The target is an XRE family transcriptional regulator from Streptomycetaceae.

Target sequence: MTALPDDRELLKMAQRGMTHEEIGNLYGVTKQAVNKRLRALGYSSKPIARAVAELLPWDVEKEHRKALRYVNLRYWMRMQLGDEEVPAVRQRDGRNYAYLLAVKEVVLDYDAATGWSEVPRQPSDGRLAIRWPADAPEPSEEARKALELPEV

Starting binder: RISIKALAKIALDFLNEYMKSSDQSPFTKEAIEWMASRLQDMVKHGDDDDSEADERRLRKILKAIEFFFQ

Computed backbone of the complex, before any changes:
């Protein structure tokens, strides 16, 4: 009675960024069932937790890495990329931070000398949660997905 | 008929009552305080200015409240 696709197809869906809930809805099973099967195949969301910082255009100084806004930006990014291992309280904190940025119409900005700030959005920011530096390479598709703010 | 100023006051009272809860995350508290500040400005200055602009601002805040508290 399992409706999930074969291992290769399931892994492709997860690797392309479909959440376990989205996959489950497609095949009429719970997200827990999807997660269990993906774990049996060796799929892990651990690389997402480390990878989100690498999607960002900044080289964040050690002293600045514990800032609440940076920590919760990364929780938001992990959720946007389908990381099922973010604890519920951290999901709420990350969602609330992303929503706060959207409501206030600001983006998060970083400077190595002065640290974190929030600045008014510009049209060039699009839907991103952060001010992307003009001199940095364009964000990847994965970065754009992870940094997308909710609509308000 | 309810004025923009009166609606802003009702929304502000709701947020102030909610702020008495001790279970809020820091960003929930910050968002509520920001929304309350915008509503307080409308209560003080409502009906003096273009009501269309105030109506749009109020509508945006009310949608934010609805979204945030779903």
């Amino acid at each position: 009675m399992t409706a999930l696709p074969d291992d290769r197809e399931l892994l492709k869906m997860a690797q392309r960024g479909m959440t376990h809930e989205e996959i489950g809805n497609l095949y009429g099973v719970t997200k827990q069932a999807v997660n269990k099967r993906l774990r049996a195949l060796g799929y892990s969301s651990k690389p997402i937790a480390r990878a989100v910082a690498e999607l960002l255009p900044w080289d964040v100084e050690k002293e600045h890495r514990k800032a609440l806004r940076y920590v919760n930006l990364r929780y938001w990014m992990r959720m946007q990329l389908g990381d099922e291992e973010v604890p519920a309280v951290r999901q709420r904190d990350g969602r609330n931070y992303a929503y706060l940025l959207a409501v206030k119409e600001v983006v998060l900005d970083y400077d190595a000398a002065t640290g974190w700030s929030e600045v008014p959005r510009q049209p060039s920011d699009g839907r991103l949660a952060i001010r992307w530096p003009a001199d940095a390479p364009e964000p990847s598709e994965e970065a754009r997905k992870a940094l997308e703010l909710p609509e308000v | 008929r309810i004025s923009i100023k009166a609606l802003a006051k009702i929304a502000l009272d709701f947020l102030n009552e909610y702020m008495k809860s001790s279970d809020q995350s820091p960003f929930t508290k910050e968002a509520i305080e920001w929304m309350a500040s915008r509503l307080q400005d409308m209560v003080k200055h409502g009906d003096d200015d273009d009501s269309e602009a105030d109506e749009r601002r109020l509508r945006k805040i009310l949608k934010a409240i609805e979204f945030f508290f779903q």

All structures and outcomes here were computed, so the verdicts reflect predictions rather than measured affinities.

The first mutant, Phe27Ser, ranked far worse than the starting binder. In the binder's second helix, Phe27 had rested against target Leu68, Arg69, Asn72, Asn96, Tyr97 and Leu100. With serine, the binder could not be placed reliably. A small polar side chain probably cannot cover the surface that the ring had buried.

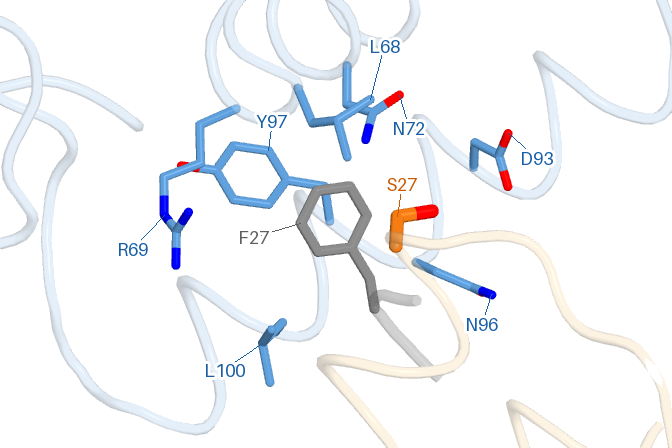
Phe27Ser near target Leu68, Arg69, Tyr97 and Leu100, with the old side chain in gray, the new one in orange and target residues in blue. These views use one predicted model apiece and draw its polar contacts as dashes; the text follows the consensus of the predictions, so the two can differ.

Trp34Tyr made predicted binding much weaker. Farther along the same helix, Trp34 had lain against target Val103 and Lys104, and the mutant gave no dependable binding geometry. Tyrosine is still aromatic, but its single ring may be too small to span both the valine and the hydrocarbon stem of the lysine.

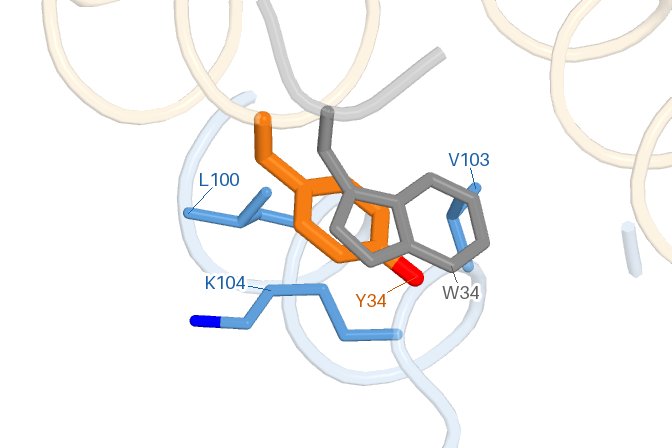
Trp34Tyr beside target Leu100, Val103 and Lys104.

With Ala64Leu, in the third helix, the design ranked worse. The alanine had touched target Val103. Leucine offers more hydrophobic surface but needs more room, which it may have lacked in this setting, although the modelled complex was too uncertain to tell.

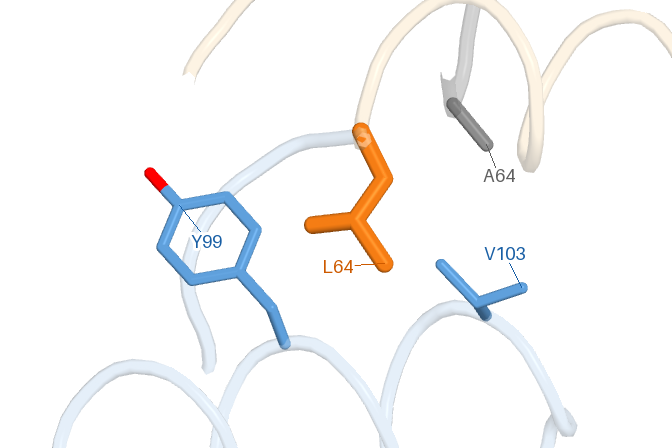
Ala64Leu with target Tyr99 and Val103.

Ala31Val ranked far worse. Ala31, in the second helix, had only grazed target Leu100, and the valine version had no well-defined placement. A branched side chain might hold the helix away from the target, and valine also favors helices less than alanine does.

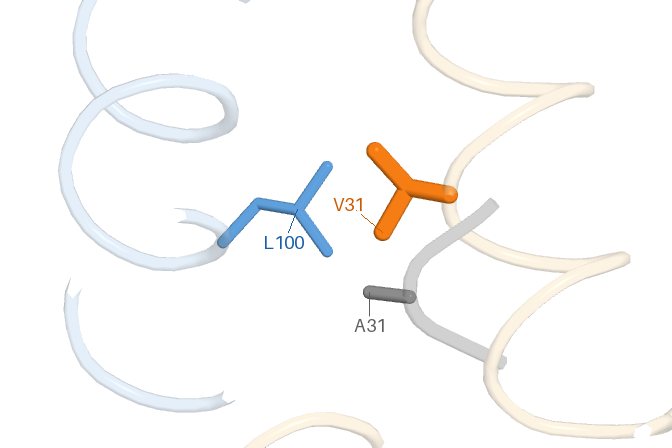
Ala31Val next to target Leu100.

Combining Phe27Tyr, Glu30Met and Phe68Tyr gave much weaker predicted binding, with no trustworthy pose. Binder Glu30 had formed salt bridges with target Arg69 and Lys104, which methionine cannot do. The other substitutions added hydroxyls to interface rings, including Phe68 against target Asn96 and Tyr99. Any of these could have contributed.

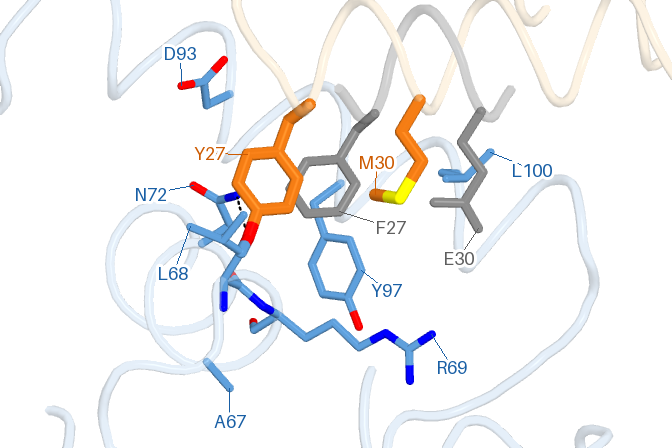
Phe27Tyr and Glu30Met among target Leu68, Arg69, Asn72, Tyr97 and Leu100.

Lys60Tyr ranked far below the starting binder, which remained the working design. From the third helix, Lys60 had made a salt bridge with target Glu105. Losing that charge pair is a plausible cause, though the mutant's position on the target was unresolved.

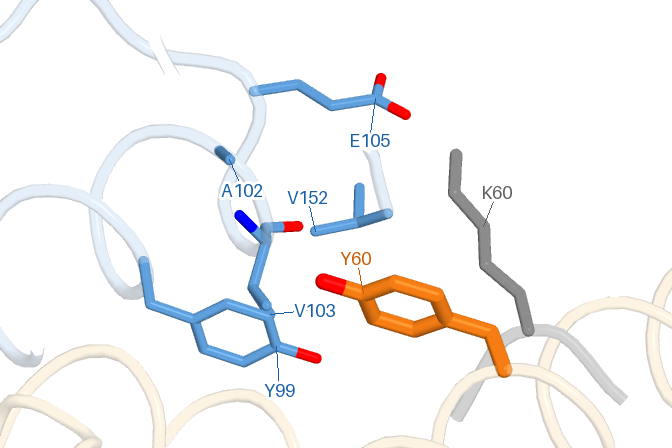
Lys60Tyr, overlaid on the earlier pose, near target Val103, Glu105 and Val152.

Thr28Met, Lys63Ile and Ala64Leu together ranked better, and this mutant became the working design. The binder shifted on the target. Its Leu64 reached target Tyr99 and Leu100 as well as Val103, and its Ile63 settled against Tyr99, which the lysine had only brushed. Met28 gave up the threonine's hydrogen bond to target Asn96 and found no lasting partner. Elsewhere, binder Lys60 gained contact with target Val103 and Val152, binder Phe68 reached Leu100, and binder Glu30 was no longer near the like charge of target Glu118.

Broader hydrophobic contact along the third helix is a reasonable explanation. Since Ala64Leu had ranked worse alone, its effect apparently depended on one or both companions, and no single substitution can take the credit.

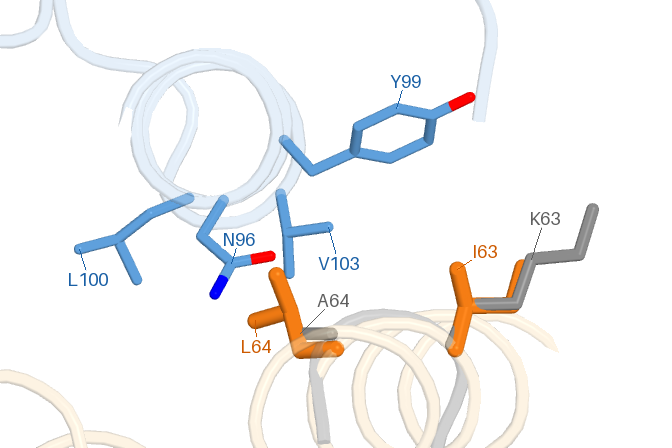
Ala64Leu and Lys63Ile with target Tyr99, Leu100 and Val103, with the old binder overlaid on the new pose.

Predicted binding was weaker after Phe67Met, Phe68Ser and Gln70Glu, all near the binder's C-terminus. Met67 kept target Tyr99 but lost Arg95. Ser68 replaced the ring's contacts with target Asn96 and Leu100 by a hydrogen bond to Asn96, and Glu70 gained a salt bridge to Arg95. The new polar interactions, which must compete with water, may not have repaid the lost packing.

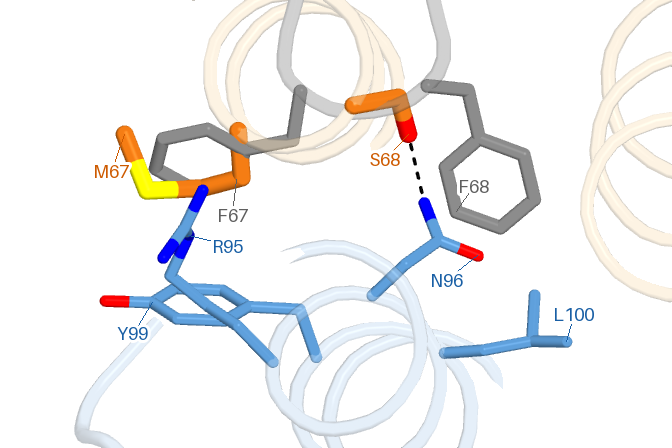
Phe67Met and Phe68Ser facing target Arg95, Asn96, Tyr99 and Leu100.

The mutant carrying Glu30Asp, Ala31Asn and Leu64Phe ranked far worse and could not be positioned with any certainty. Aspartate shortened the acid that had reached target Arg69, asparagine put a polar group where alanine had met Leu100, and phenylalanine added bulk against Tyr99, Leu100 and Val103. Their effects could not be separated.

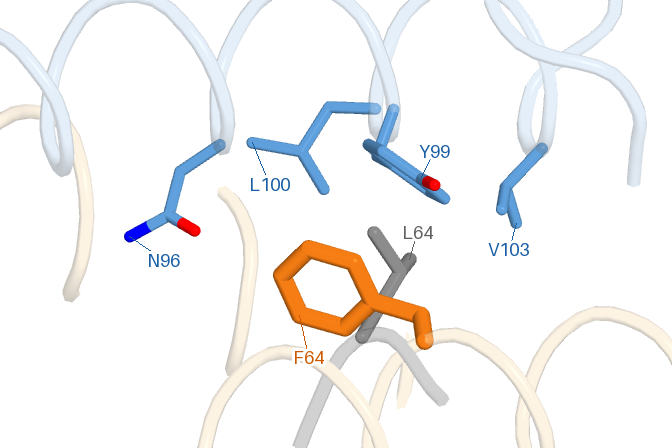
Leu64Phe beside target Asn96, Tyr99, Leu100 and Val103.

Glu30Tyr, Trp34Asp and Phe67Leu weakened predicted binding sharply. Binder Tyr30 touched target Leu100 and hydrogen bonded to Lys104 and Glu118, but the salt bridge to Arg69 was gone. Asp34 retained only target Lys104, losing Val103, and Leu67 retained only Tyr99, losing Arg95. Those losses seem to have outweighed the new contacts.

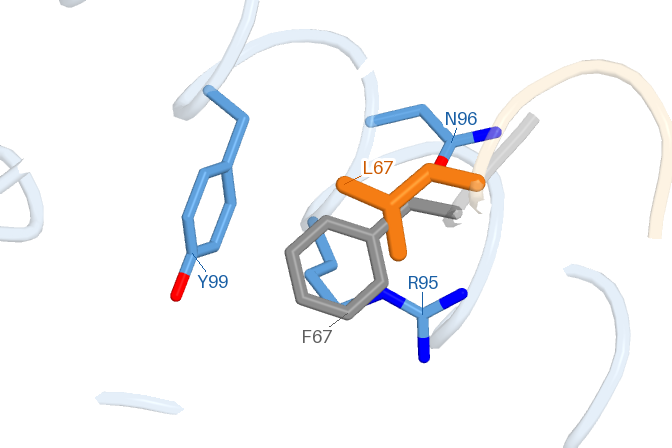
Phe67Leu near target Arg95, Asn96 and Tyr99.

A mutant with Phe27Met, Glu30Lys and Phe67Asn ranked much worse, leaving no reliable complex to inspect. It removed the binder's ring against target Arg69, Tyr97 and Leu100, along with the one against Arg95 and Tyr99. It also turned Arg69's acidic partner into a positive charge, which would be expected to repel it.

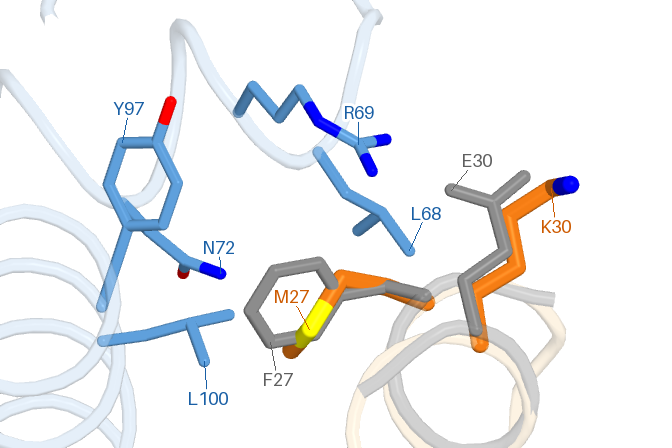
Phe27Met and Glu30Lys, overlaid on the earlier pose, near target Arg69, Tyr97 and Leu100.

Phe67Val alone ranked far better and was carried into the working design. Valine touched target Arg95 and Tyr99, just as phenylalanine had, while neighboring binder Phe68 lost contact with Leu100. The contacts do not explain so large a gain. Perhaps a compact hydrophobic group let the end of the helix sit more comfortably against the target.

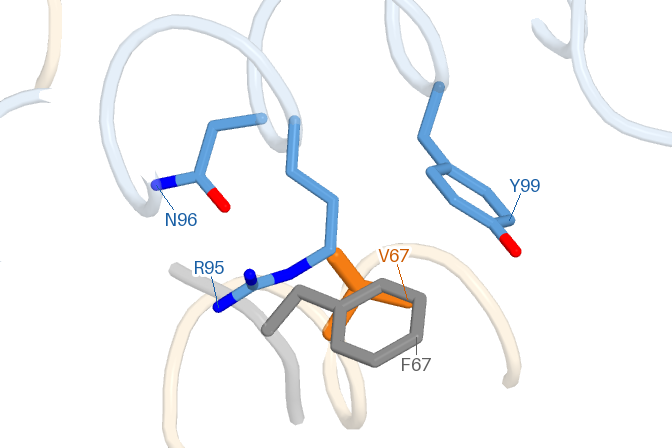
Phe67Val with target Arg95, Asn96 and Tyr99.

Against this working design, Phe27Ser, Trp34Tyr and Asp41His together ranked worse. Binder Ser27 lost the ring's contacts with target Tyr97 and Leu100, and Tyr34 kept Lys104 but not Val103. Position 41 made no consistent target contact with either side chain. Binder Ile63 picked up target Val152, but the lost aromatic packing probably mattered more, since Phe27Ser and Trp34Tyr had each been costly alone.

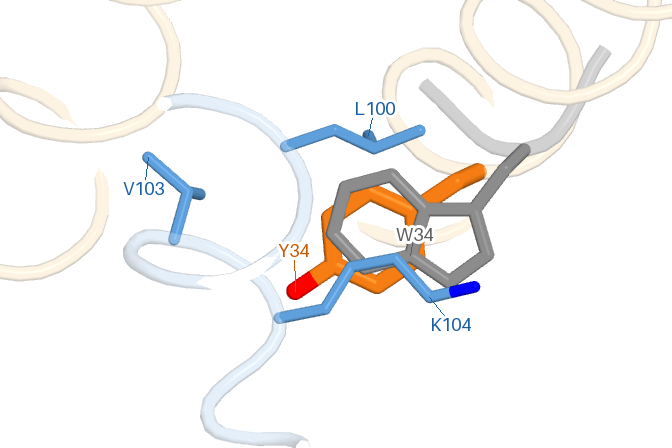
Trp34Tyr alongside target Leu100, Val103 and Lys104.

Phe68Val gave weaker predicted binding. Binder Phe68 had leaned on target Asn96 and made a backbone hydrogen bond to Arg92. Valine scarcely reached Asn96, and the hydrogen bond disappeared. Binder Glu30 also came near target Glu118 again, while Ile63 gained Val152. The same exchange that helped one position earlier in the chain seems to have left too little side chain here.

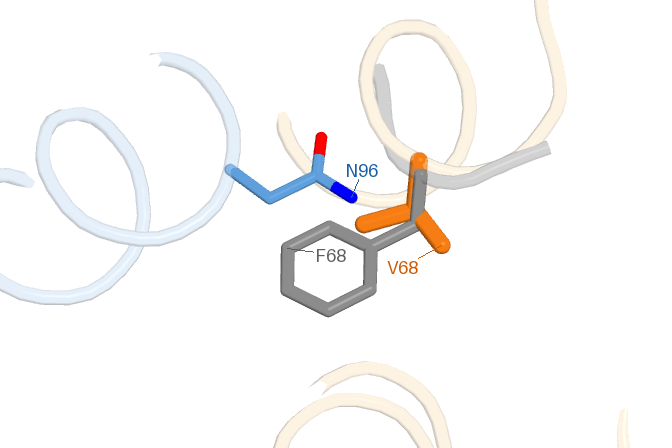
Phe68Val next to target Asn96.

Glu30Trp, Leu64Met and Gln70Asp ranked far worse as a set, and the binder's placement became uncertain. Tryptophan removed the charge that had paired with target Arg69, and a more flexible methionine replaced the leucine against Tyr99, Leu100 and Val103. Binder Gln70 had only skimmed target Arg95, so the first two substitutions are the likelier causes.

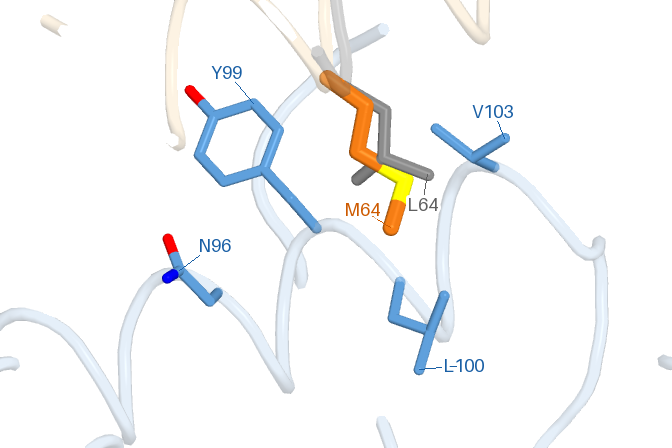
Leu64Met among target Asn96, Tyr99, Leu100 and Val103.

Ser25Asn left the ranking essentially unchanged and was not kept. This binder loop position had hydrogen bonded to target Asn96 in the starting design, but by now neither serine nor asparagine made a persistent contact, consistent with the neutral result.

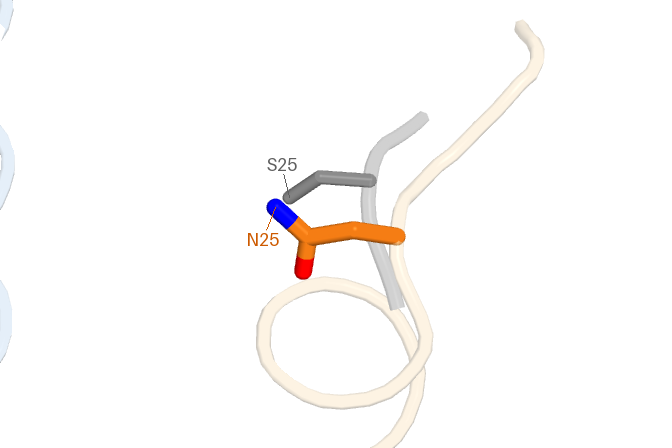
Ser25Asn, with no target residue close enough to be drawn.

With Trp34Tyr, Arg56Asp and Phe68Met, predicted binding was weaker. Binder Tyr34 again missed target Val103, and Met68 kept Asn96 but lost the backbone hydrogen bond to Arg92. Position 56 had no stable target partner before or after, and binder Glu30 ended up near target Glu118. The changes at 34 and 68 probably mattered most.

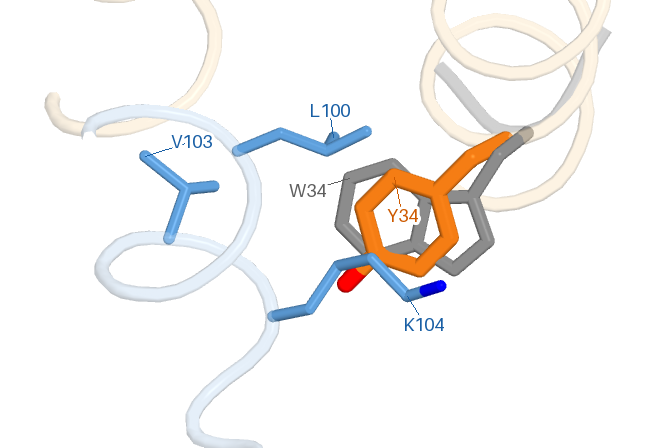
Trp34Tyr near target Leu100, Val103 and Lys104.

Leu64Tyr ranked far worse. The tyrosine kept leucine's contacts with target Tyr99, Leu100 and Val103, and added both packing against Asn96 and a hydrogen bond to its backbone. Binder Trp34 gained target Leu100, but binder Ile63 lost Tyr99. The large ring may have disturbed the fit of its neighbors, a reminder that extra contacts need not improve an interface.

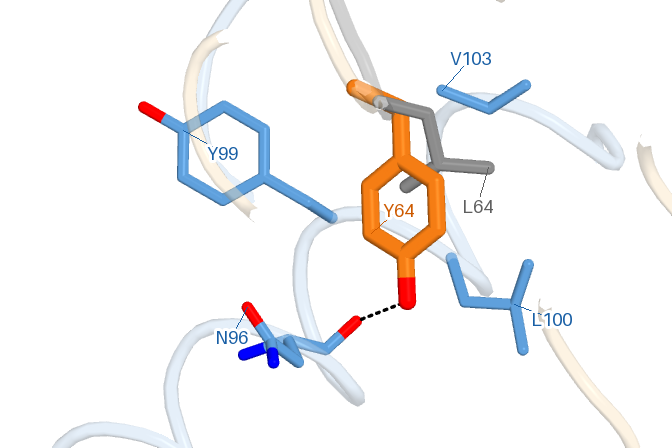
Leu64Tyr against target Asn96, Tyr99, Leu100 and Val103.

The best design overall carried Thr28Met, Lys63Ile, Ala64Leu and Phe67Val. It ranked far better than the starting binder, and its interface was predicted with confidence.

Final binder: RISIKALAKIALDFLNEYMKSSDQSPFMKEAIEWMASRLQDMVKHGDDDDSEADERRLRKILILIEVFFQ

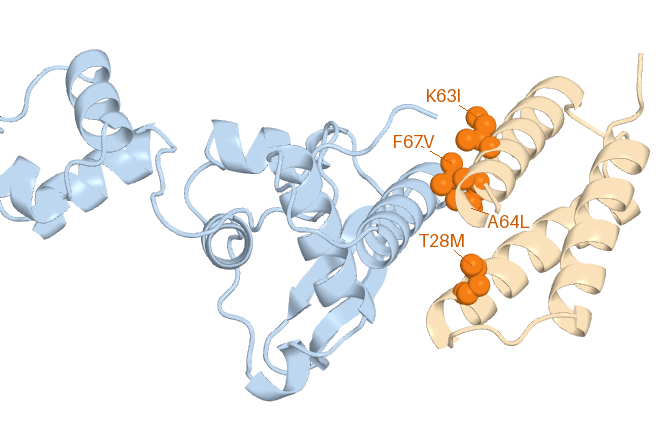
The final complex, with the target in pale blue, the binder in pale orange and side chains that differ from the start as orange spheres.

For this target, the predictions favor two binder helices covering the hydrophobic surface around target Tyr97, Tyr99, Leu100 and Val103. On the binder's second helix, they favor large aromatics, with Phe27 against Tyr97 and Leu100 and Trp34 across Val103 and Lys104, and a small Ala31 between them. On the third helix, they favor aliphatic side chains: Ile63 against Tyr99, Leu64 against Tyr99, Leu100 and Val103, and a compact Val67 against Arg95 and Tyr99, followed by the ring of Phe68 on Asn96. Ile63 and Leu64 are supported only as a package with Met28.

The favored charges are binder Lys60 opposite target Glu105 and binder Glu30 opposite target Arg69, although Glu30 was never changed alone. The predictions argue against shrinking binder positions 27, 34 or 68, enlarging 31, putting an aromatic ring at 64, or giving up hydrophobic packing and existing salt bridges for new polar contacts.